# A nanobody against an Icd-like protein

We begin with a nanobody whose three binding loops lie across the strands of its target, the host cell division inhibitor Icd-like protein from Enterobacteriaceae. Every structure and binding effect I describe is computed, not measured.

Here is the target: MYKTNSIWEQRKPGVNQKSFLVVGYAVNKRGLTKHAETTVTAADQKEAITRAAADLRWQGLTYFKALKVFEV

And here is the starting nanobody: EVQLVESGGGVVQPGGSLRLSCAASGFDLSMGVPYWYRQAAGIERELIASITRSEYTFYVDSVKGRFTISRDNSENTMYLQMNSLRAEDTGLYYCAAVEVYVDFVVITIYWGQGTLVTVSS

Structure prediction before any mutation:
């Protein structure tokens, strides 16, 4: 399978993307506050929190409050 | 004492499948966040997969659709099902577990010793 000309292949290799585990609390579909965590790629902690909230919302978890961000 | 022990590596032809296991002892895997990493020769170790305590998964793009992370809490073991293997998947595969306490005070990472996967080209 040929992939060398894809837009993602042409992005600068070595862009400072790191993997982060973001942990905190969110509200589930039943309105209950639960511990929530997800692993995302991002350039820094602020972007990691933003991406984590979006990812968790896609999973049905809303109002995410990040408590800690760990590089993994 | 915490141990993570990988098994299931071996030699396989391109297009083949392998299932890796990572057995945990001294640590309740259901309380942590498990990860799979791999390292090819001359390349830094890369994260490839994770599963949350709520069973949501993360995969890097190079393995999406081919690899599946899972765990069996009754066996305190996590797994990596690897399908459609390619030569570039050759490397040493490590499991890791991140322990996170409820009040966000402690993060500890435990590492296995690795299991070798060779995809012959």
């Amino acid at each position: 399978m040929y992939k060398t000309n894809s837009i993602w292949e042409q992005r600068k290799p070595g862009v400072n993307q790191k993997s982060f585990l973001v942990v905190g609390y969110a509200v589930n579909k039943r309105g209950l506050t639960k511990h929530a965590e997800t692993t995302v790629t991002a350039a820094d902690q602020k972007e990691a929190i933003t991406r984590a909230a979006a990812d968790l919302r896609w999973q049905g978890l809303t109002y995410f409050k990040a408590l800690k961000v760990f590089e993994v | 004492e915490v141990q993570l022990v990988e098994s299931g590596g071996g030699v396989v032809q391109p297009g083949g499948s392998l299932r890796l296991s990572c057995a945990a002892s001294g640590f309740d895997l259901s309380m942590g966040v498990p990860y799979w990493y791999r390292q090819a020769a001359g390349i830094e170790r890369e994260l490839i997969a994770s599963i949350t305590r709520s069973e949501y998964t993360f995969y890097v793009d190079s393995v999406k659709g081919r690899f599946t992370i899972s765990r069996d809490n009754s066996e305190n073991t996590m797994y990596l099902q690897m399908n459609s293997l390619r030569a570039e998947d050759t490397g040493l595969y490590y499991c890791a577990a991140v322990e996170v306490y409820v009040d966000f005070v402690v993060i500890t990472i435990y590492w296995g010793q690795g299991t070798l996967v060779t995809v012959s080209s």

Numbering is sequential along each chain, not by antibody convention, and residues are the binder's unless I assign them to the target.

In CDR1, V33 rests on target L21, while Y35 hydrogen-bonds to target T39 and touches target V72. In CDR2, T52 and R53 meet target E37, Y56 reaches target Q59, and F58 covers target T39 and T41. CDR3 contributes F104 and I107. Each round mutates the best design so far, which I call the baseline.

## The CDR2 and CDR3 contacts

Round 1 pairs F58Y with F104D. F58 lies on target T39 and T41, and F104 on target L67 and K68. Under these mutations, the interface is predicted to weaken, so we keep the starting design. No reliable pose emerges, leaving us unable to separate the added hydroxyl from the added charge.

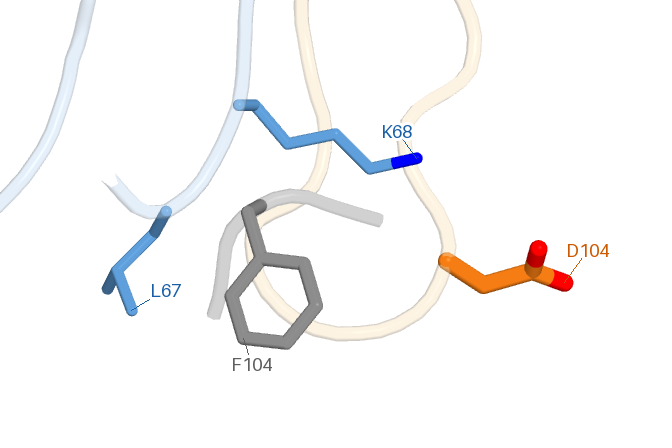
F104D is laid onto the earlier pose beside target L67 and K68, with the old side chain gray, the new one orange and target residues blue. These views use one predicted model apiece and draw its polar contacts as dashes; some don't hold up in repeat predictions, and the text doesn't count them.

Round 2 tries Y56N and I107Y. Y56 hydrogen-bonds to the backbone of target Q59, and I107 touches target F70. For this binder, the pair is expected to hinder binding, and we drop it. The pose is uncertain, though asparagine may be too short to replace the ring against target Q59.

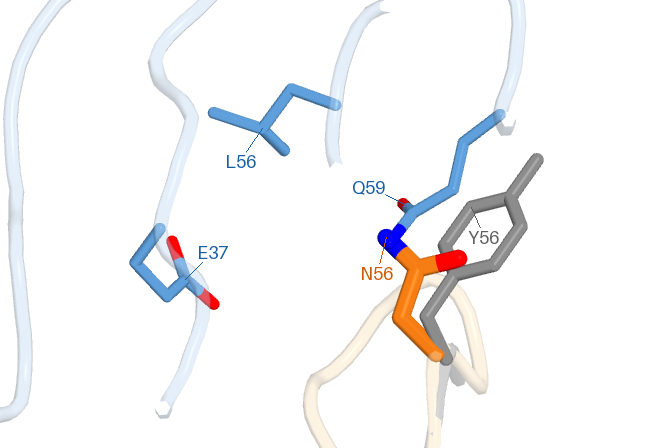
Y56N is overlaid on the earlier pose, near target E37, L56 and Q59.

Round 3 brings F58K and V102E. F58 sits on its two target threonines, while V102 only grazes target H35. In silico, these mutations should raise affinity, and they become the baseline.

The pose shifts. K58 forms a salt bridge with target D55, hydrogen-bonds to target T38 and the backbone of target T39, and lies against target S6 and W8. Elsewhere, L47 gains target W8, T57 gains target N5 and V98 gains target F70, while F104 stops packing against target K68. Lysine plausibly suits this site because its long chain can pack while delivering a positive charge to an acid. E102 has no lasting contact, but we cannot exclude a contribution from it.

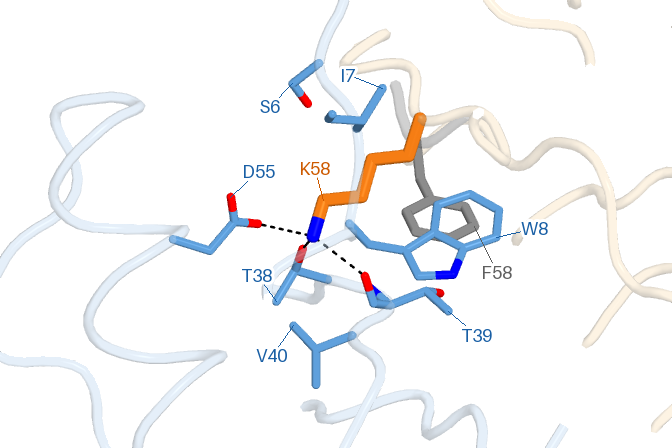
F58K is shown among target S6, W8, T38, T39 and D55.

Round 4 makes V33Y and R53K. V33 now touches target L21 and E37, and R53 holds that glutamate through a salt bridge and a backbone hydrogen bond. With both in place, the modelled binder plausibly binds worse, so the baseline stands.

Y33 keeps the same partners, but K53 hardly reaches target E37. Other contacts rearrange, with V106 gaining target F70 as V98 loses it. Positive charge alone may not replace arginine's reach and geometry, although the bulkier Y33 could also be responsible.

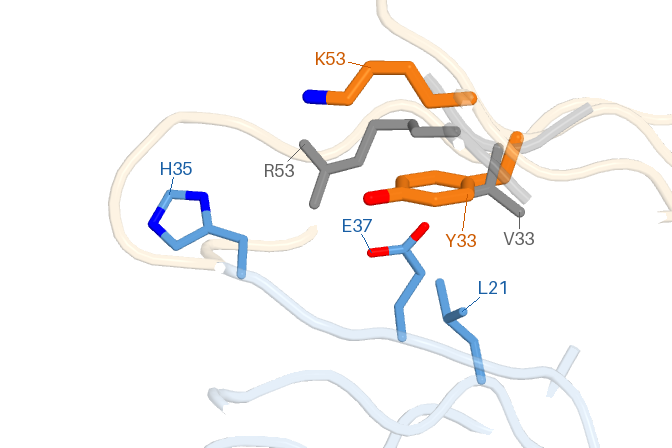
V33Y and R53K appear with target L21, H35 and E37.

## Along CDR3

Round 5 combines F104S and I109R. In this pose, F104 spreads over target V23, G24, Y25, H35 and L67, with a backbone hydrogen bond to target K68. I109 touches target F70. After these mutations, the predicted complex stays about as strong as before, and we adopt neither.

S104 has no stable contact, while R109 lies on target F70 and V72 and hydrogen-bonds to the latter's backbone. A gain may offset a loss, or the ring may matter less than its footprint suggests.

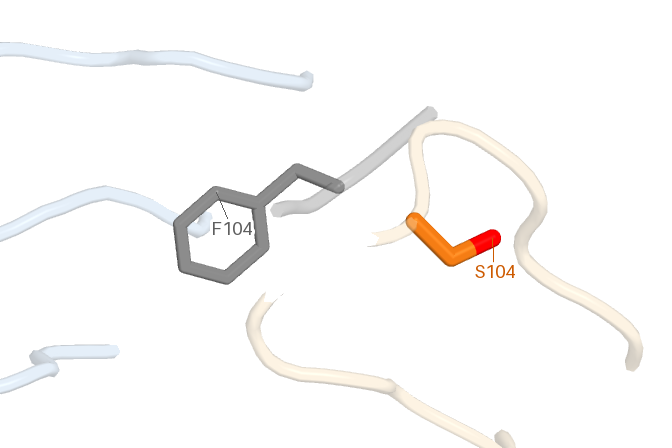
F104S is shown with the old binder laid onto the new pose and no target residue close enough to draw.

Round 6 tests T57H and F104W. T57 hydrogen-bonds to target N5 and, backbone to backbone, to target S6. F104 occupies the patch we just saw. Under this pair, the computed interface becomes weaker, and we set it aside.

H57 trades its hydrogen bonds for contact with target Y2, and W104 touches target V23, H35 and E37. V98 and I109 lose target F70, and I107 loses target K68. Either larger side chain might be unseating CDR3.

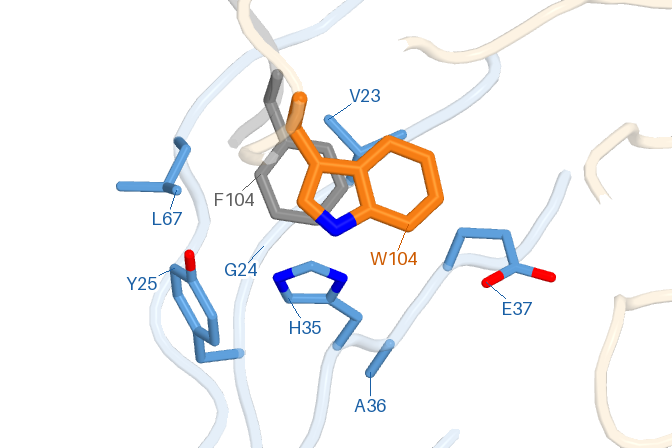
F104W is shown near target V23, H35, E37 and L67.

Round 7 removes one hydroxyl and adds another, with Y56F and F104Y. Y56 hydrogen-bonds to target S6 and leans on target Q59, and F104 covers its usual patch. For this binder, the exchange is predicted to be roughly binding-neutral, so the baseline holds.

F56 keeps target Q59, and Y104 touches target Y25 and L67. I infer that the ring at 56 may matter more than its hydroxyl.

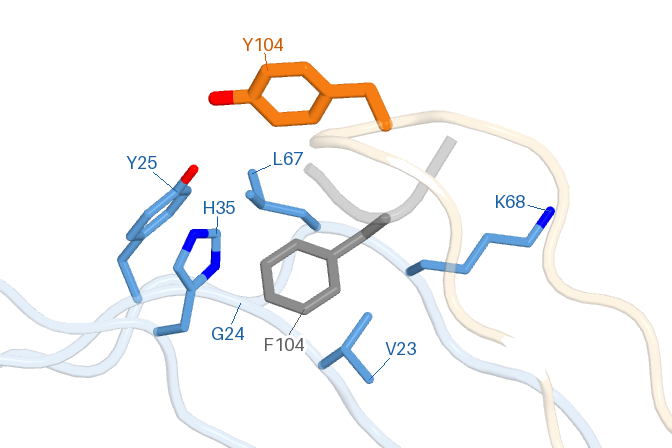
F104Y appears beside target V23, Y25, H35 and L67.

Round 8 introduces V105F and I107L. V105 makes a backbone hydrogen bond to target K68, and I107 rests on target K68 and F70. In silico, this pair should raise affinity, and we carry both forward.

Yet neither new residue touches the target consistently. K58 also loses its hydrogen bond to target T38, and F104 its backbone bond to target K68. The contacts do not explain this gain.

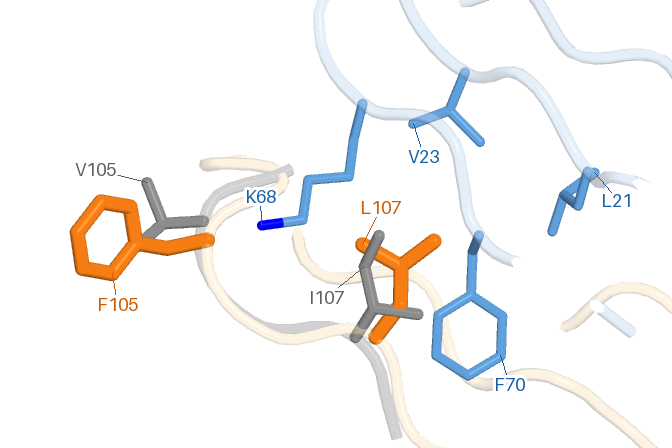
I107L and V105F are shown with target L21, V23, K68 and F70.

## Across the target's strands and neighbouring helices

Round 9 takes Y35A with Y59W. Y35 hydrogen-bonds to target T39 and touches target V72, while Y59 skims target residues N5 through W8. With these in place, the binder is expected to bind far worse, and we discard them.

There is no dependable pose. Alanine cannot supply tyrosine's ring or hydroxyl, which is one plausible cause, but tryptophan might also crowd its neighbours.

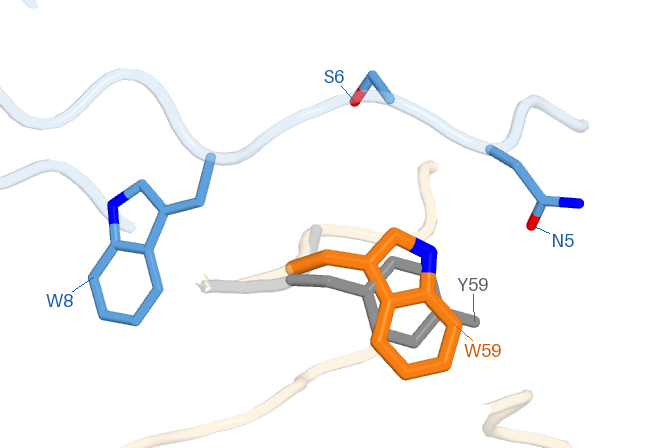
Y59W is placed on the earlier pose beside target N5, S6 and W8.

Round 10 tries S50H and V98M. S50 just brushes target T39, and V98 nestles against target L21 and F70. Owing to these mutations, the modelled complex weakens greatly, so neither stays. Its geometry is uncertain, but both side chains grow, perhaps beyond the room available.

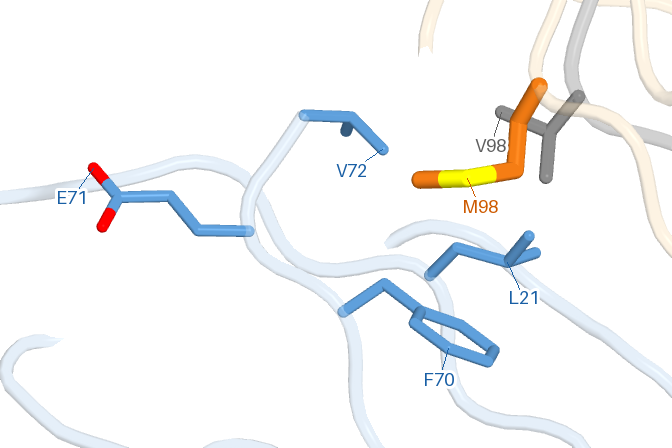
V98M is shown with target L21, F70, E71 and V72.

Round 11 pairs K58Q with L107E. K58 bonds to target D55 and the backbone of target T39, whereas L107 has no regular partner. Under these mutations, the predicted interface becomes much weaker, and the baseline remains.

No convincing pose results. Glutamine cannot make the salt bridge, a likely cost, though the new charge at 107 may contribute.

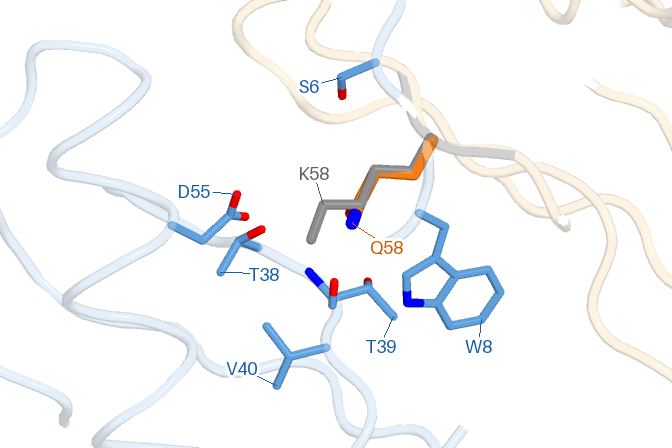
K58Q is overlaid on the earlier pose near target W8, T39 and D55.

Round 12 makes Y56E and T57N. In this baseline, Y56 rests on target Q59, and T57 only grazes target T4 and N5. For this binder, the pair is computed to hinder binding severely, and we leave it behind.

Without a trustworthy pose, I can only suggest that replacing a ring with an acid is unfavourable near target D55.

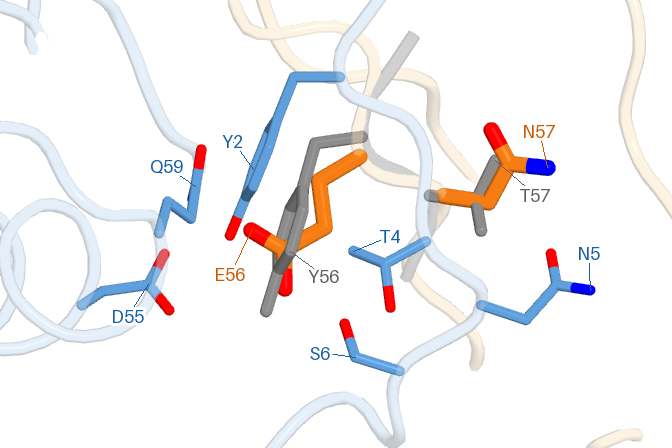
Y56E and T57N are laid onto the earlier pose with target T4, N5, D55 and Q59.

Round 13 combines Y59I and V98W. Y59 lightly touches target N5 through W8, and V98 sits against target L21 and F70. In silico, these mutations should lower affinity sharply, so we keep neither. The binder has no settled placement, and tryptophan may simply fit poorly where valine sat.

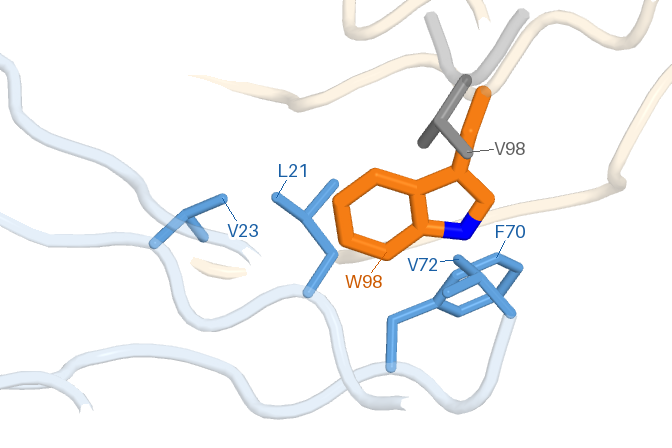
V98W is superimposed on the earlier pose among target L21, V23, F70 and V72.

Round 14 tests T57Y and V98I. T57 skims target T4 and N5, and V98 again has target L21 and F70. With this pair in place, the modelled binder plausibly binds far worse, and the baseline is unchanged.

Both new residues keep the old partners. T52 loses target E37, while hydrogen bonds appear to target T38, H35 and K68. These contacts do not explain so large a drop, though position 98 may be sensitive to shape.

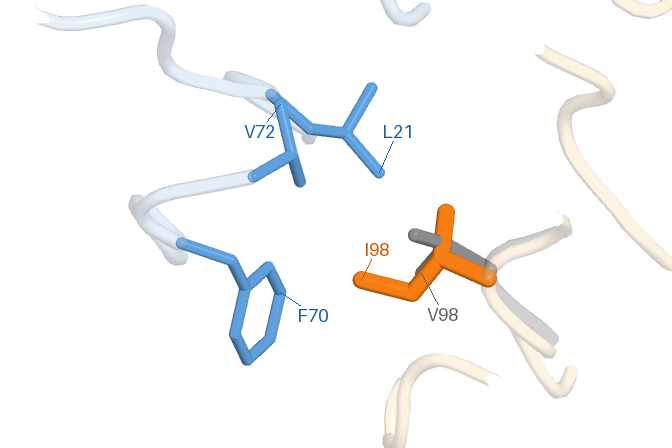
V98I appears against target L21, F70 and V72.

Round 15 brings K58P and Y59I. K58 holds target D55 and the backbone of target T39, while Y59 brushes target N5 through W8. Owing to these mutations, the predicted complex weakens, and we pass over them.

P58 touches target W8, and I59 pairs its backbone with that same residue. S50, D61 and S62 gain contacts on that target helix, but the salt bridge to target D55 is gone, and V33, T52 and R53 each lose a contact with target E37. The helix contacts apparently do not make up the difference.

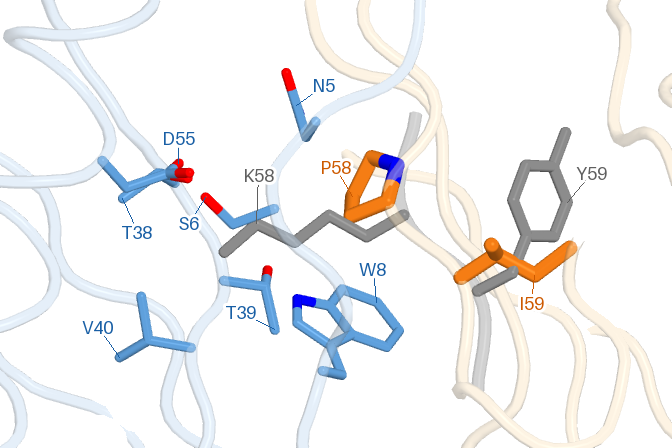
K58P and Y59I are shown near target S6, W8, T39 and D55.

## In and around the loops

Round 16 tries Y35K and R53N. Y35 engages target T39 and V72, and R53 forms its salt bridge with target E37. Under this pair, the interface is expected to become far weaker, so the baseline stands.

No reliable pose emerges. Losing an aromatic contact and a charge pair together is probably costly, but we cannot divide the cost between them.

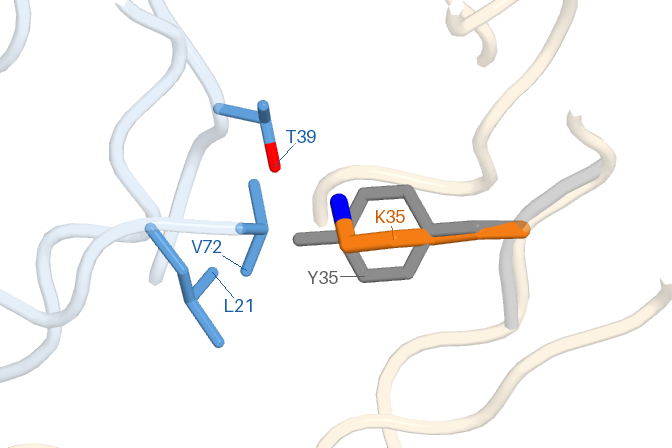
Y35K is laid onto the earlier pose beside target L21, T39 and V72.

Round 17 makes S54T and E55L. S54 scarcely meets target E37, and E55 has no persistent contact. For this binder, the mutations are predicted to be about binding-neutral, and we do not retain them.

Neither new side chain holds the target. K58 regains its bond to target T38 and F105 makes a backbone bond to target K68, while V33 loses target E37. The two mutated positions seem peripheral.

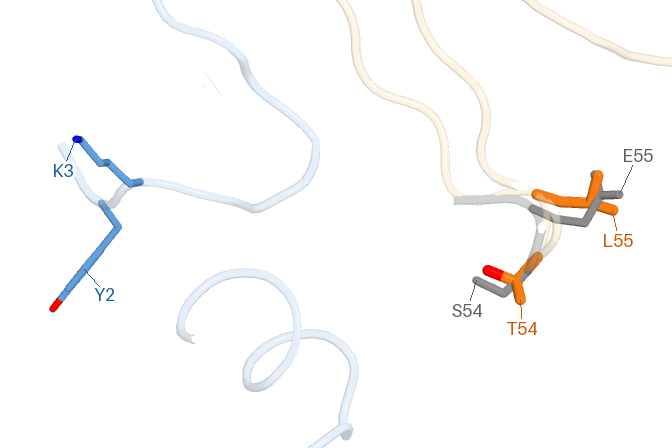
E55L and S54T appear with target Y2 and K3.

Round 18 pairs K58L with V98T. K58 bonds to target D55 and T39, and V98 lies on target L21 and F70. In silico, these mutations should lower affinity greatly, and we drop them.

The pose is unresolved. Leucine removes the charge facing an acid, and threonine puts a hydroxyl against a hydrophobic patch, so either could be a mismatch.

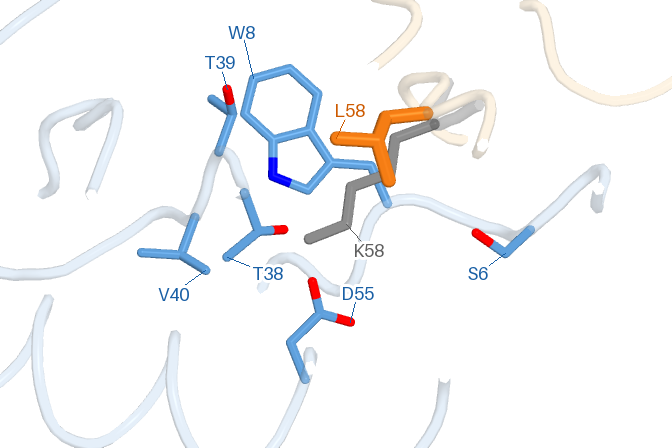
K58L is overlaid on the earlier pose among target W8, T38, T39 and D55.

Round 19 introduces P34L and E99R. Neither old residue makes sustained contact with the target. With both in place, the binder is predicted to bind better, and this becomes the baseline.

The new residues have no sustained contact either, so direct contacts offer no explanation. They adjoin V33, Y35 and V98, and might influence how those neighbours are presented.

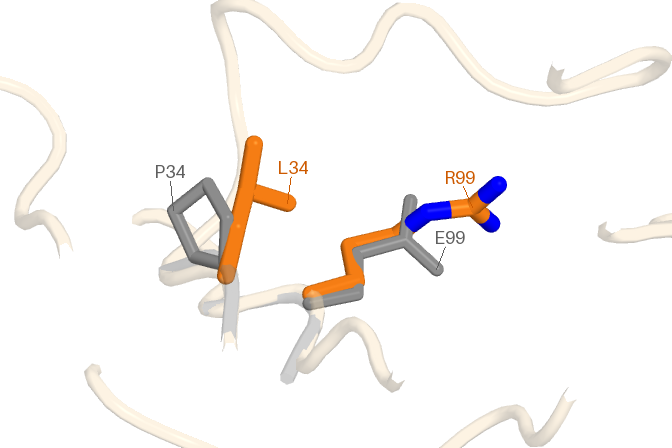
P34L and E99R are shown with no target residue near enough to draw.

## The whole interface

The best design overall comes from round 19 and carries P34L, F58K, E99R, V102E, V105F and I107L. It is predicted to bind far better than the start, with moderate confidence in the modelled interface.

Here is its sequence: EVQLVESGGGVVQPGGSLRLSCAASGFDLSMGVLYWYRQAAGIERELIASITRSEYTKYVDSVKGRFTISRDNSENTMYLQMNSLRAEDTGLYYCAAVRVYEDFFVLTIYWGQGTLVTVSS

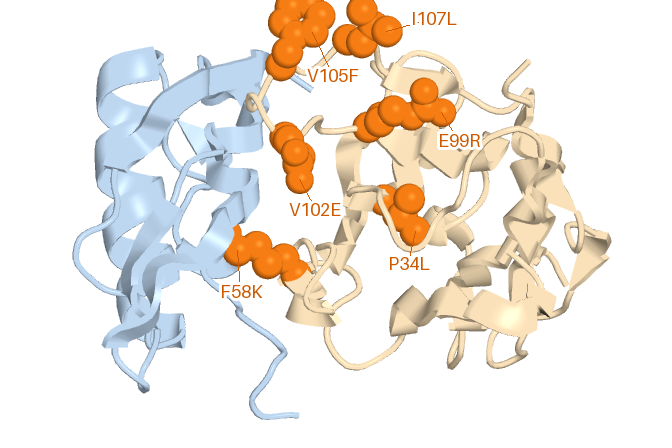
The final complex shows the target in pale blue and the binder in pale orange, with side chains that differ from the start as orange spheres.

So what does this target want? The predictions favor positive side chains facing its acids: R53 at target E37, and K58 at target D55, where the lysine also lies along target W8. They favor tyrosine at 35 for target T39 and V72, an aromatic ring at 56 for target Q59, and compact valines at 33 and 98 against target L21. Hydrophobic V100, F104, V106 and I109 extend the interface over target V23, L67, F70 and V72, while framework Y37, L47 and D61 meet target V72, W8 and E9, respectively.

The predictions argue against removing the charge at 58, stripping the ring from 35 or 56, or replacing R53 or V98, even conservatively. They leave more freedom at 54 and 55, and some at 104. Because every mutation came with a partner, each preference remains an inference. They also favor looking just beside the interface, where L34 with R99, and F105 with L107, improve predicted binding without steady contacts of their own.